Scientist: The starting design is an antibody Fv against the exodeoxyribonuclease 7 small subunit of Staphylococcus epidermidis.

Target: MSKEKQSFEEMMKELENIVQKLDNEAVSLEESLDLYQRGMKLSANCDSTLKEAEKKVNELMQEEVGDKGNEETTDE

Starting design: VH: EVQLVESGGGLVKPGGSLRLSCAASGFTFSKVLMHWVRQTPEKRLEWVATILFDNFVPYFPDSVKGRFTISRDNAKNSLYLQMNSLRAEDTAVYYCARILYNPETKILYPMDVWGQGTTVTVSS VL: DIVMTQTPLSLSVTPGQPASISCKSSQRILDKKGYYMLNWYLQKPGQSPQLLIYYASIRYSGVPDRFSGSGSGTDFTLKISRVEAEDVGVYYCMQNYAVRLTFGGGTKVEIK

How does it sit?

Colleague: The structures and binding changes are all predictions, not measurements. Numbering is sequential along each chain; binder residues carry VH or VL, and the rest are the target's. VH covers a helical patch containing Leu29, Leu33 and Tyr36, while VL Tyr97 makes a backbone hydrogen bond with Leu29. Salt bridges join VH Lys106 to Asp34, VL Lys33 to Glu30, and VH Lys65 and VL Arg100 to Glu25.

Scientist: Take VH Phe56→Leu/VH Pro58→Arg/VL Lys32→Ser. The phenylalanine touches Val19, the proline has no steady partner, and the lysine's backbone bonds to Glu30. Is this an upgrade?

Colleague: Yes, a large predicted upgrade, making it the template, the design we build on. The serine adds a hydrogen bond to Glu30, the leucine grazes Met40, and the arginine makes no lasting contact. No substitution can take the credit alone.

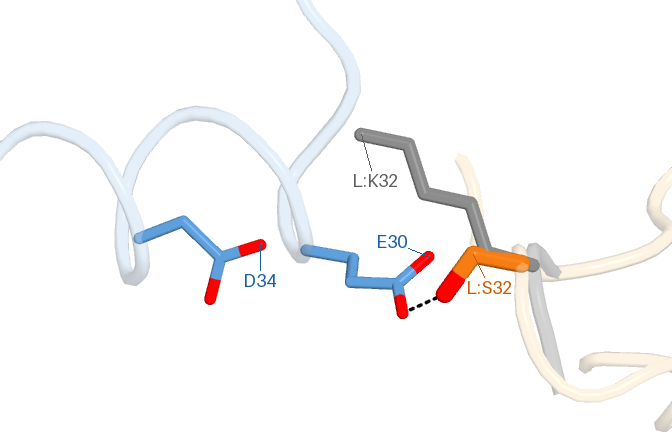
VL Lys32→Ser, with the old side chain gray, the new one orange, and target Glu30 and Asp34 blue. Only one of the repeated predictions is pictured each time, with dashes for its possible hydrogen bonds; the text counts only contacts that most of the models share.

Scientist: VL Asp31→Asn/VL Ser32→Lys/VL Lys33→Tyr replaces a like charge, a hydrogen bonder and a salt bridge partner around Glu30. How does binding shift, if at all?

Colleague: Predicted binding doesn't shift, so the template stays. The asparagine bonds to Glu30, the tyrosine rests against it, and the lysine pairs with Asp34. Relieving repulsion may offset losing the Glu30 salt bridge.

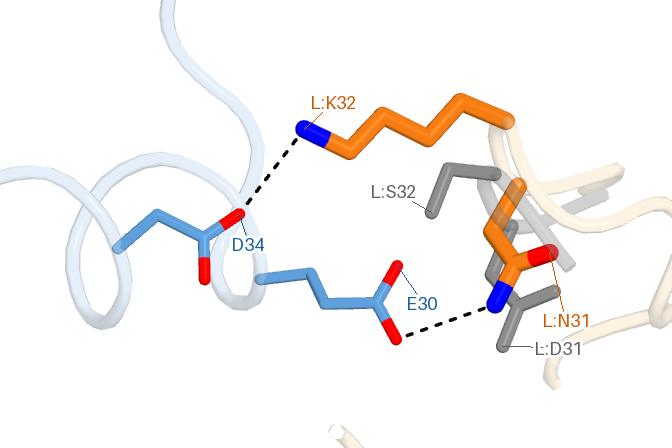
VL Asp31→Asn/VL Ser32→Lys with Glu30 and Asp34.

Scientist: In VH Phe53→Pro/VL Asp31→Asn, the outgoing ring covers Leu33 and Tyr36, and the aspartate neighbors Glu30. Is affinity enhanced?

Colleague: No, predicted affinity is diminished. Proline keeps Tyr36 but loses Leu33, and the asparagine only brushes Glu30. Reduced hydrophobic cover may contribute, with little here to compensate.

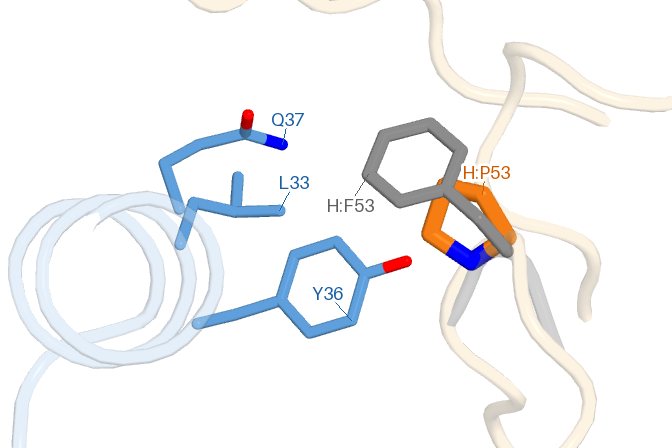
VH Phe53→Pro with Leu33, Tyr36 and Gln37.

Scientist: VH Leu52→Phe changes a residue touching Leu33 and Tyr36. Better, worse or the same?

Colleague: Slightly better in the prediction, and it becomes the template. Phenylalanine keeps both contacts and adds Leu29 and Ser32. The larger ring probably fills this mostly nonpolar surface more completely.

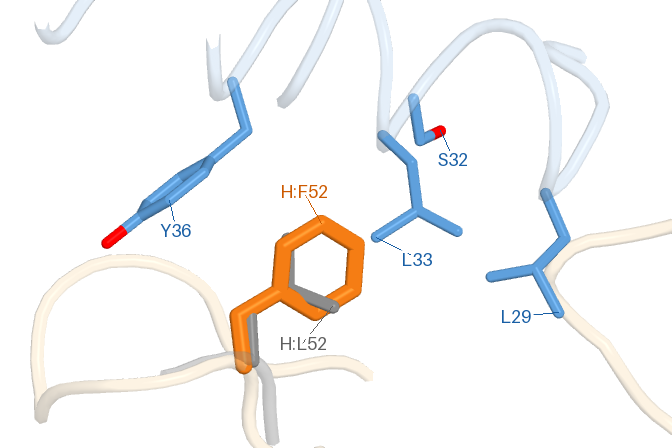
VH Leu52→Phe with Leu29, Ser32, Leu33 and Tyr36.

Scientist: This round is VH Leu33→Ile/VL Ser32→Lys. The leucine meets the target's Leu33, and the serine bonds to Glu30. An upgrade?

Colleague: No, more of a predicted sidegrade, and it isn't kept. Isoleucine preserves the contact, while lysine pairs with Glu31 instead, plausibly an even trade of polar interactions.

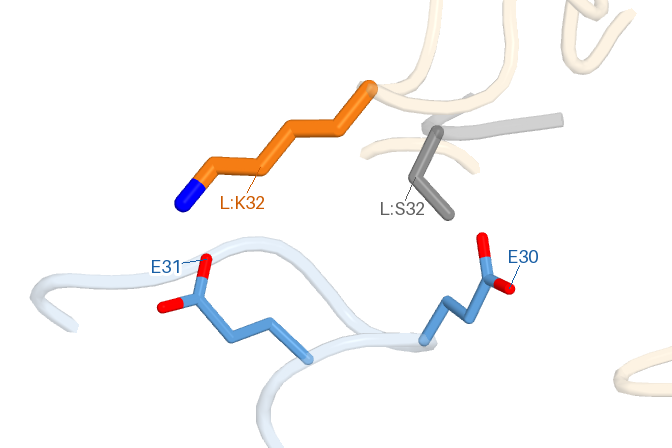
VL Ser32→Lys with Glu30 and Glu31.

Scientist: With VH Leu56→Phe/VL Val99→Thr, the old leucine grazes Met40 and the valine skims Val27, Ser28, Leu29 and Ser32. Does binding shift?

Colleague: It shifts slightly upward in the model, and both substitutions carry forward. Threonine settles against Leu29, while phenylalanine finds no steady partner. The firmer Leu29 contact may help, though its effect isn't isolated.

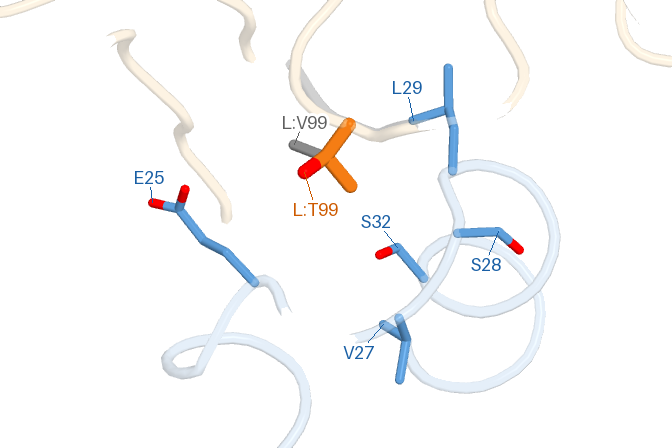
VL Val99→Thr with Glu25, Val27, Ser28, Leu29 and Ser32.

Scientist: VH Ile99→Met/VH Met111→Ile/VL Asp31→Ser changes two residues without stable target contacts, plus the aspartate near Glu30. Is affinity enhanced?

Colleague: Yes, computed affinity is slightly enhanced, giving a new template. The methionine brushes Leu29, the serine brushes Glu30, and the isoleucine stays off the target. VL Thr99 also gains a hydrogen bond to Glu25. Removing a negative charge beside Glu30 is one plausible contribution.

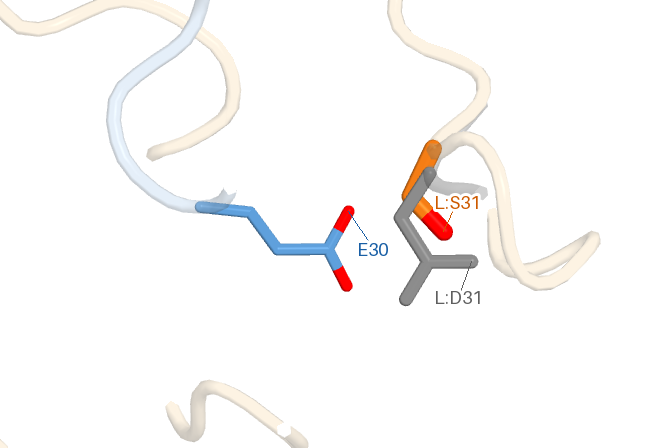
VL Asp31→Ser with Glu30.

Scientist: Consider VH Phe52→Val/VH Leu108→Trp. The phenylalanine spans Leu29, Ser32, Leu33 and Tyr36; the leucine meets Leu29, Glu30 and Leu33. Better, worse or the same?

Colleague: Far worse, as modelled. Valine reaches only Tyr36, while tryptophan keeps the leucine's partners. Valine probably leaves a gap, and tryptophan may crowd its site, but their effects can't be separated.

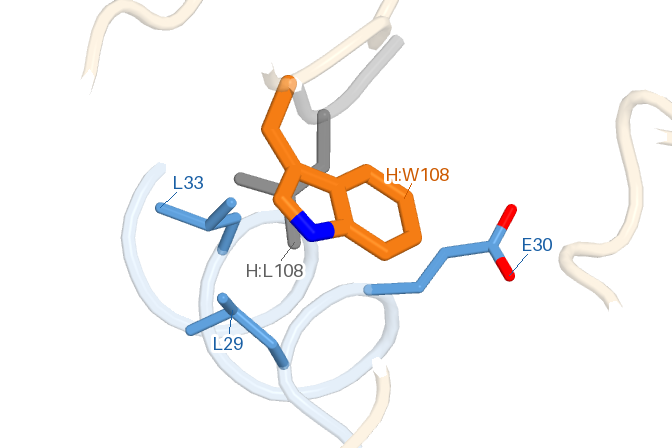
VH Leu108→Trp with Leu29, Glu30 and Leu33.

Scientist: In VH Tyr101→Leu/VL Ala98→Leu/VL Thr99→Met, the tyrosine lies against Leu33, the alanine grazes Leu29, and the threonine touches Leu29 and bonds to Glu25. An upgrade?

Colleague: No, a large predicted downgrade. VH Leu101 still meets Leu33, VL Leu98 reaches Ser28, and the methionine keeps Leu29 without the Glu25 bond. These modest contact changes don't explain so large a drop.

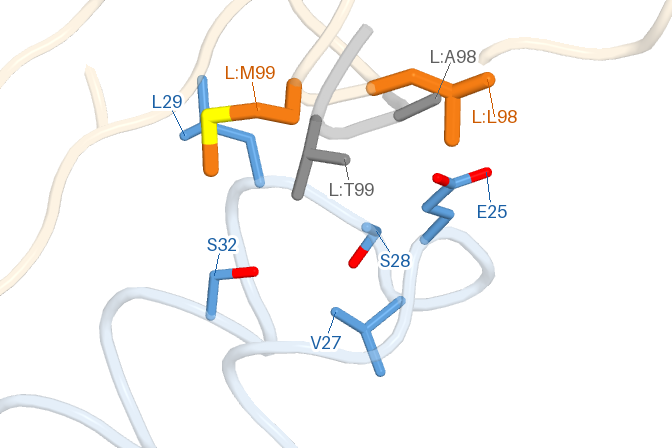
VL Ala98→Leu/VL Thr99→Met with Glu25, Ser28 and Leu29.

Scientist: For VH Lys106→Arg/VL Tyr35→Lys, the original lysine pairs with Asp34 and the tyrosine has no regular partner. How does binding shift?

Colleague: It doesn't in the prediction, so the template stands. Arginine keeps the salt bridge, and the new lysine engages nothing steadily. Either positive side chain seems to suit Asp34.

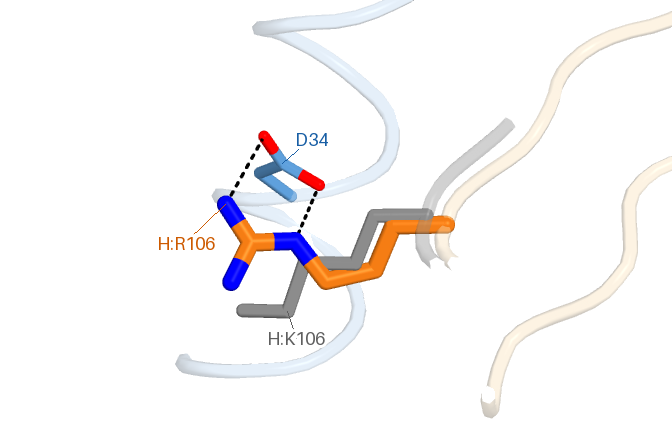
VH Lys106→Arg with Asp34.

Scientist: VH Asp54→Phe/VH Pro103→His replaces an aspartate hydrogen-bonded to Tyr36 and a proline resting on Gln37. Is affinity enhanced?

Colleague: No, expected affinity is comparable, and neither is kept. Phenylalanine meets Met40 and histidine bonds to Gln37, perhaps making up for the lost Tyr36 bond.

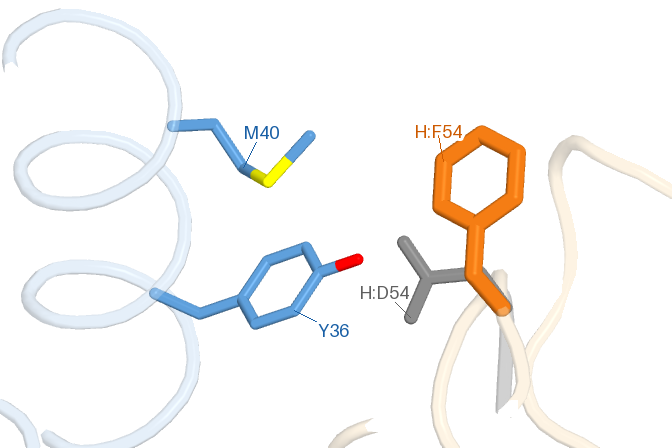
VH Asp54→Phe with Tyr36 and Met40.

Scientist: VH Phe52→Leu/VH Met99→Gln/VH Lys106→Gly changes the ring over the hydrophobic patch, a light Leu29 contact and Asp34's partner. Better, worse or the same?

Colleague: Worse, by prediction. Leucine gives up Leu29 and Ser32, glutamine still skims Leu29, and glycine loses the salt bridge, only grazing Glu30. That fits the earlier preference for VH Phe52, and the missing charge may add to the cost.

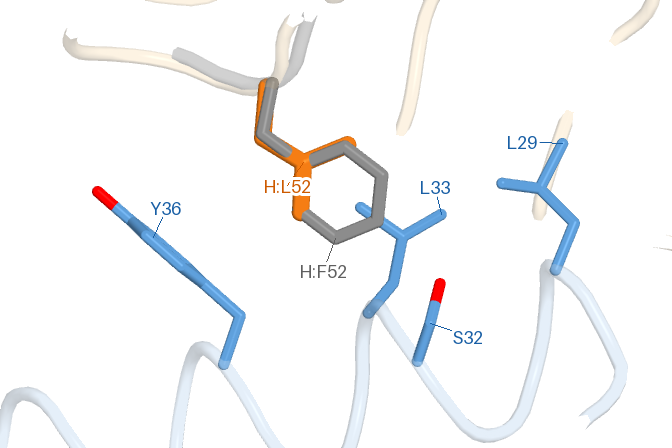
VH Phe52→Leu with Leu29, Ser32, Leu33 and Tyr36.

Scientist: In VL Lys33→Arg/VL Ala98→Tyr, the old residues just brush Glu30 and Leu29, respectively. An upgrade?

Colleague: No, a computed sidegrade, leaving the template unchanged. Arginine remains marginal at Glu30. Tyrosine lies against Glu25 and Ala26 and bonds to the Glu25 backbone, but VL Thr99 loses its own Glu25 bond, so gains and losses may cancel.

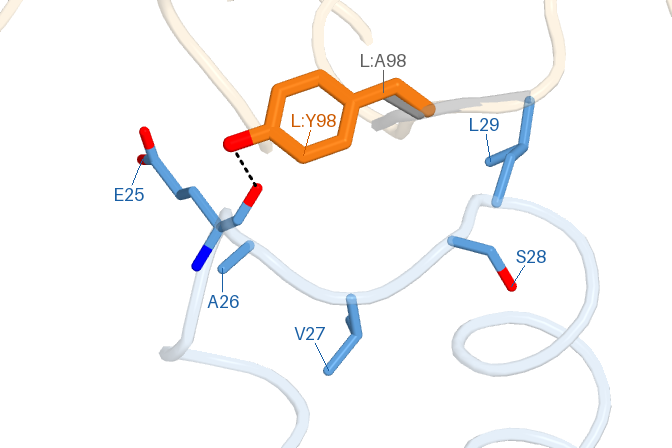
VL Ala98→Tyr with Glu25 through Leu29.

Scientist: Take VL Tyr97→Val/VL Ala98→Tyr/VL Arg100→Lys. The old tyrosine covers Ser28 and bonds to Leu29's backbone, the alanine skims Leu29, and the arginine pairs with Glu25. Does binding shift?

Colleague: Predicted binding shifts downward. Valine keeps the backbone bond but loses Ser28, the new tyrosine covers Ala26 through Ser28, and lysine retains the salt bridge. Since VL Tyr98 is tolerated in the previous round, the other substitutions are likelier causes.

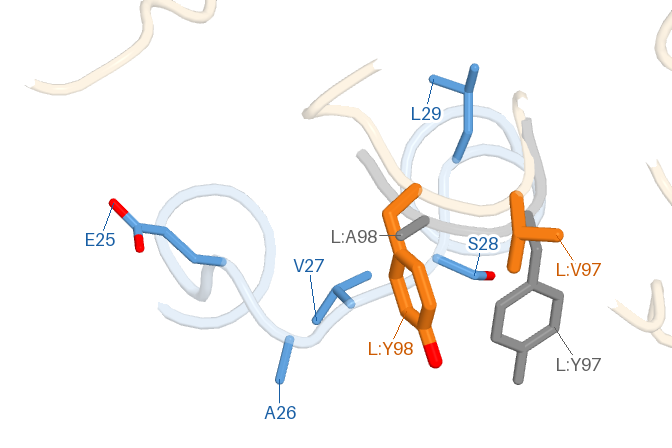
VL Tyr97→Val/VL Ala98→Tyr with Glu25 through Leu29.

Scientist: In VH Phe53→Pro/VL Ser31→Asn/VL Thr99→Val, the ring meets Leu33 and Tyr36, the serine grazes Glu30, and the threonine engages Glu25 and Leu29. Is affinity enhanced?

Colleague: No, modelled affinity is comparable, and the template holds. Proline loses Leu33 and valine loses the Glu25 bond, but the asparagine and the VL Ser32 backbone both bond to Glu30. Those gains may supply compensation that the earlier proline variant lacks.

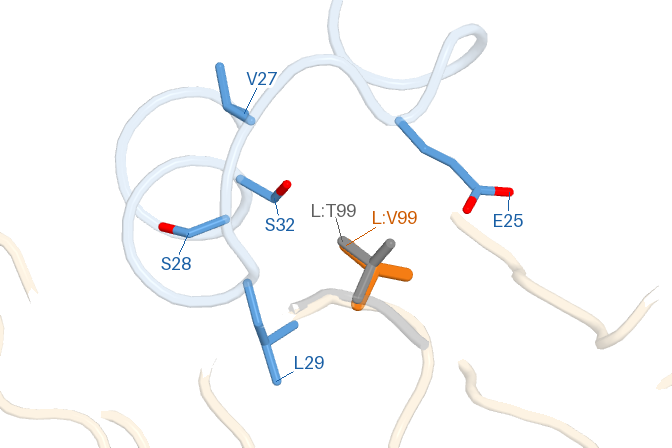
VL Thr99→Val with Glu25, Val27, Ser28, Leu29 and Ser32.

Scientist: For VH Tyr59→Phe/VL Ser31→Asn/VL Ala98→Trp, the tyrosine bonds to Leu22's backbone and touches Glu25, while the others skim Glu30 and Leu29. Better, worse or the same?

Colleague: Worse in the prediction. Phenylalanine touches Leu22 and Glu25 but lacks the hydroxyl for that bond. Asparagine only grazes Glu30, and tryptophan lies on Val27 and Ser28. The lost bond is a plausible cause, though tryptophan's bulk could also matter.

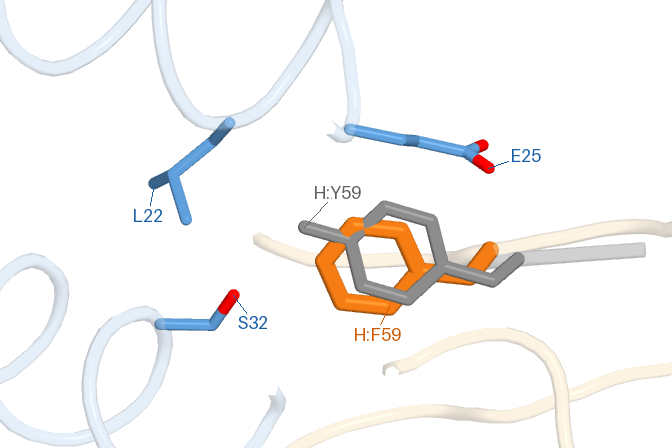
VH Tyr59→Phe with Leu22, Glu25 and Ser32.

Scientist: Which design is best overall?

Colleague: The template from round seven: VH: EVQLVESGGGLVKPGGSLRLSCAASGFTFSKVLMHWVRQTPEKRLEWVATIFFDNFVRYFPDSVKGRFTISRDNAKNSLYLQMNSLRAEDTAVYYCARMLYNPETKILYPIDVWGQGTTVTVSS VL: DIVMTQTPLSLSVTPGQPASISCKSSQRILSSKGYYMLNWYLQKPGQSPQLLIYYASIRYSGVPDRFSGSGSGTDFTLKISRVEAEDVGVYYCMQNYATRLTFGGGTKVEIK

It carries VH Leu52→Phe/VH Pro58→Arg/VH Ile99→Met/VH Met111→Ile and VL Asp31→Ser/VL Lys32→Ser/VL Val99→Thr. It is predicted to bind far better than the start, with moderate confidence in the modelled interface.

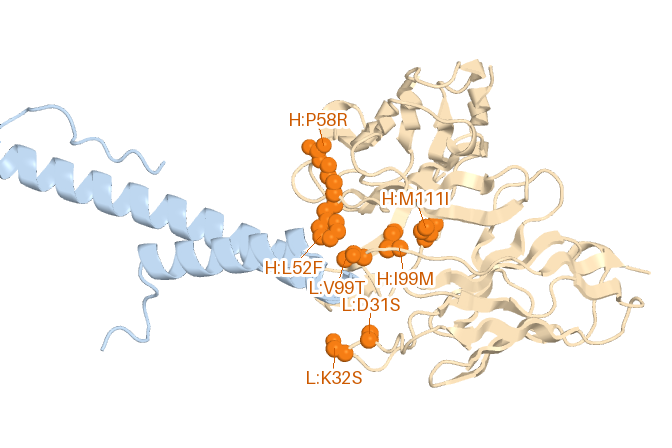
The final complex, target pale blue and binder pale orange, with side chains that differ from the start as orange spheres.

Scientist: What does this target want from a binder?

Colleague: The predictions favor hydrophobic cover over Leu29, Leu33 and Tyr36. The clearest case is the aromatic ring of VH Phe52, supported by VH Phe53, VH Tyr101 and VH Leu108. Around that patch, they favor VH Tyr59's hydroxyl at Leu22's backbone, VL Tyr97 against Ser28, and positive side chains at VH 106 and VL 100 for Asp34 and Glu25. Small, neutral polar residues at VL 31 and VL 32 appear to suit Glu30.

They argue against shrinking VH 52 and, less certainly because those substitutions come in groups, against removing the VH 59 hydroxyl or VH 106 charge, replacing the rings at VH 101 or VL 97, or enlarging VH 108 or VL 99. Extra contact alone isn't enough: no variant with a bulkier VL 98 improves predicted binding.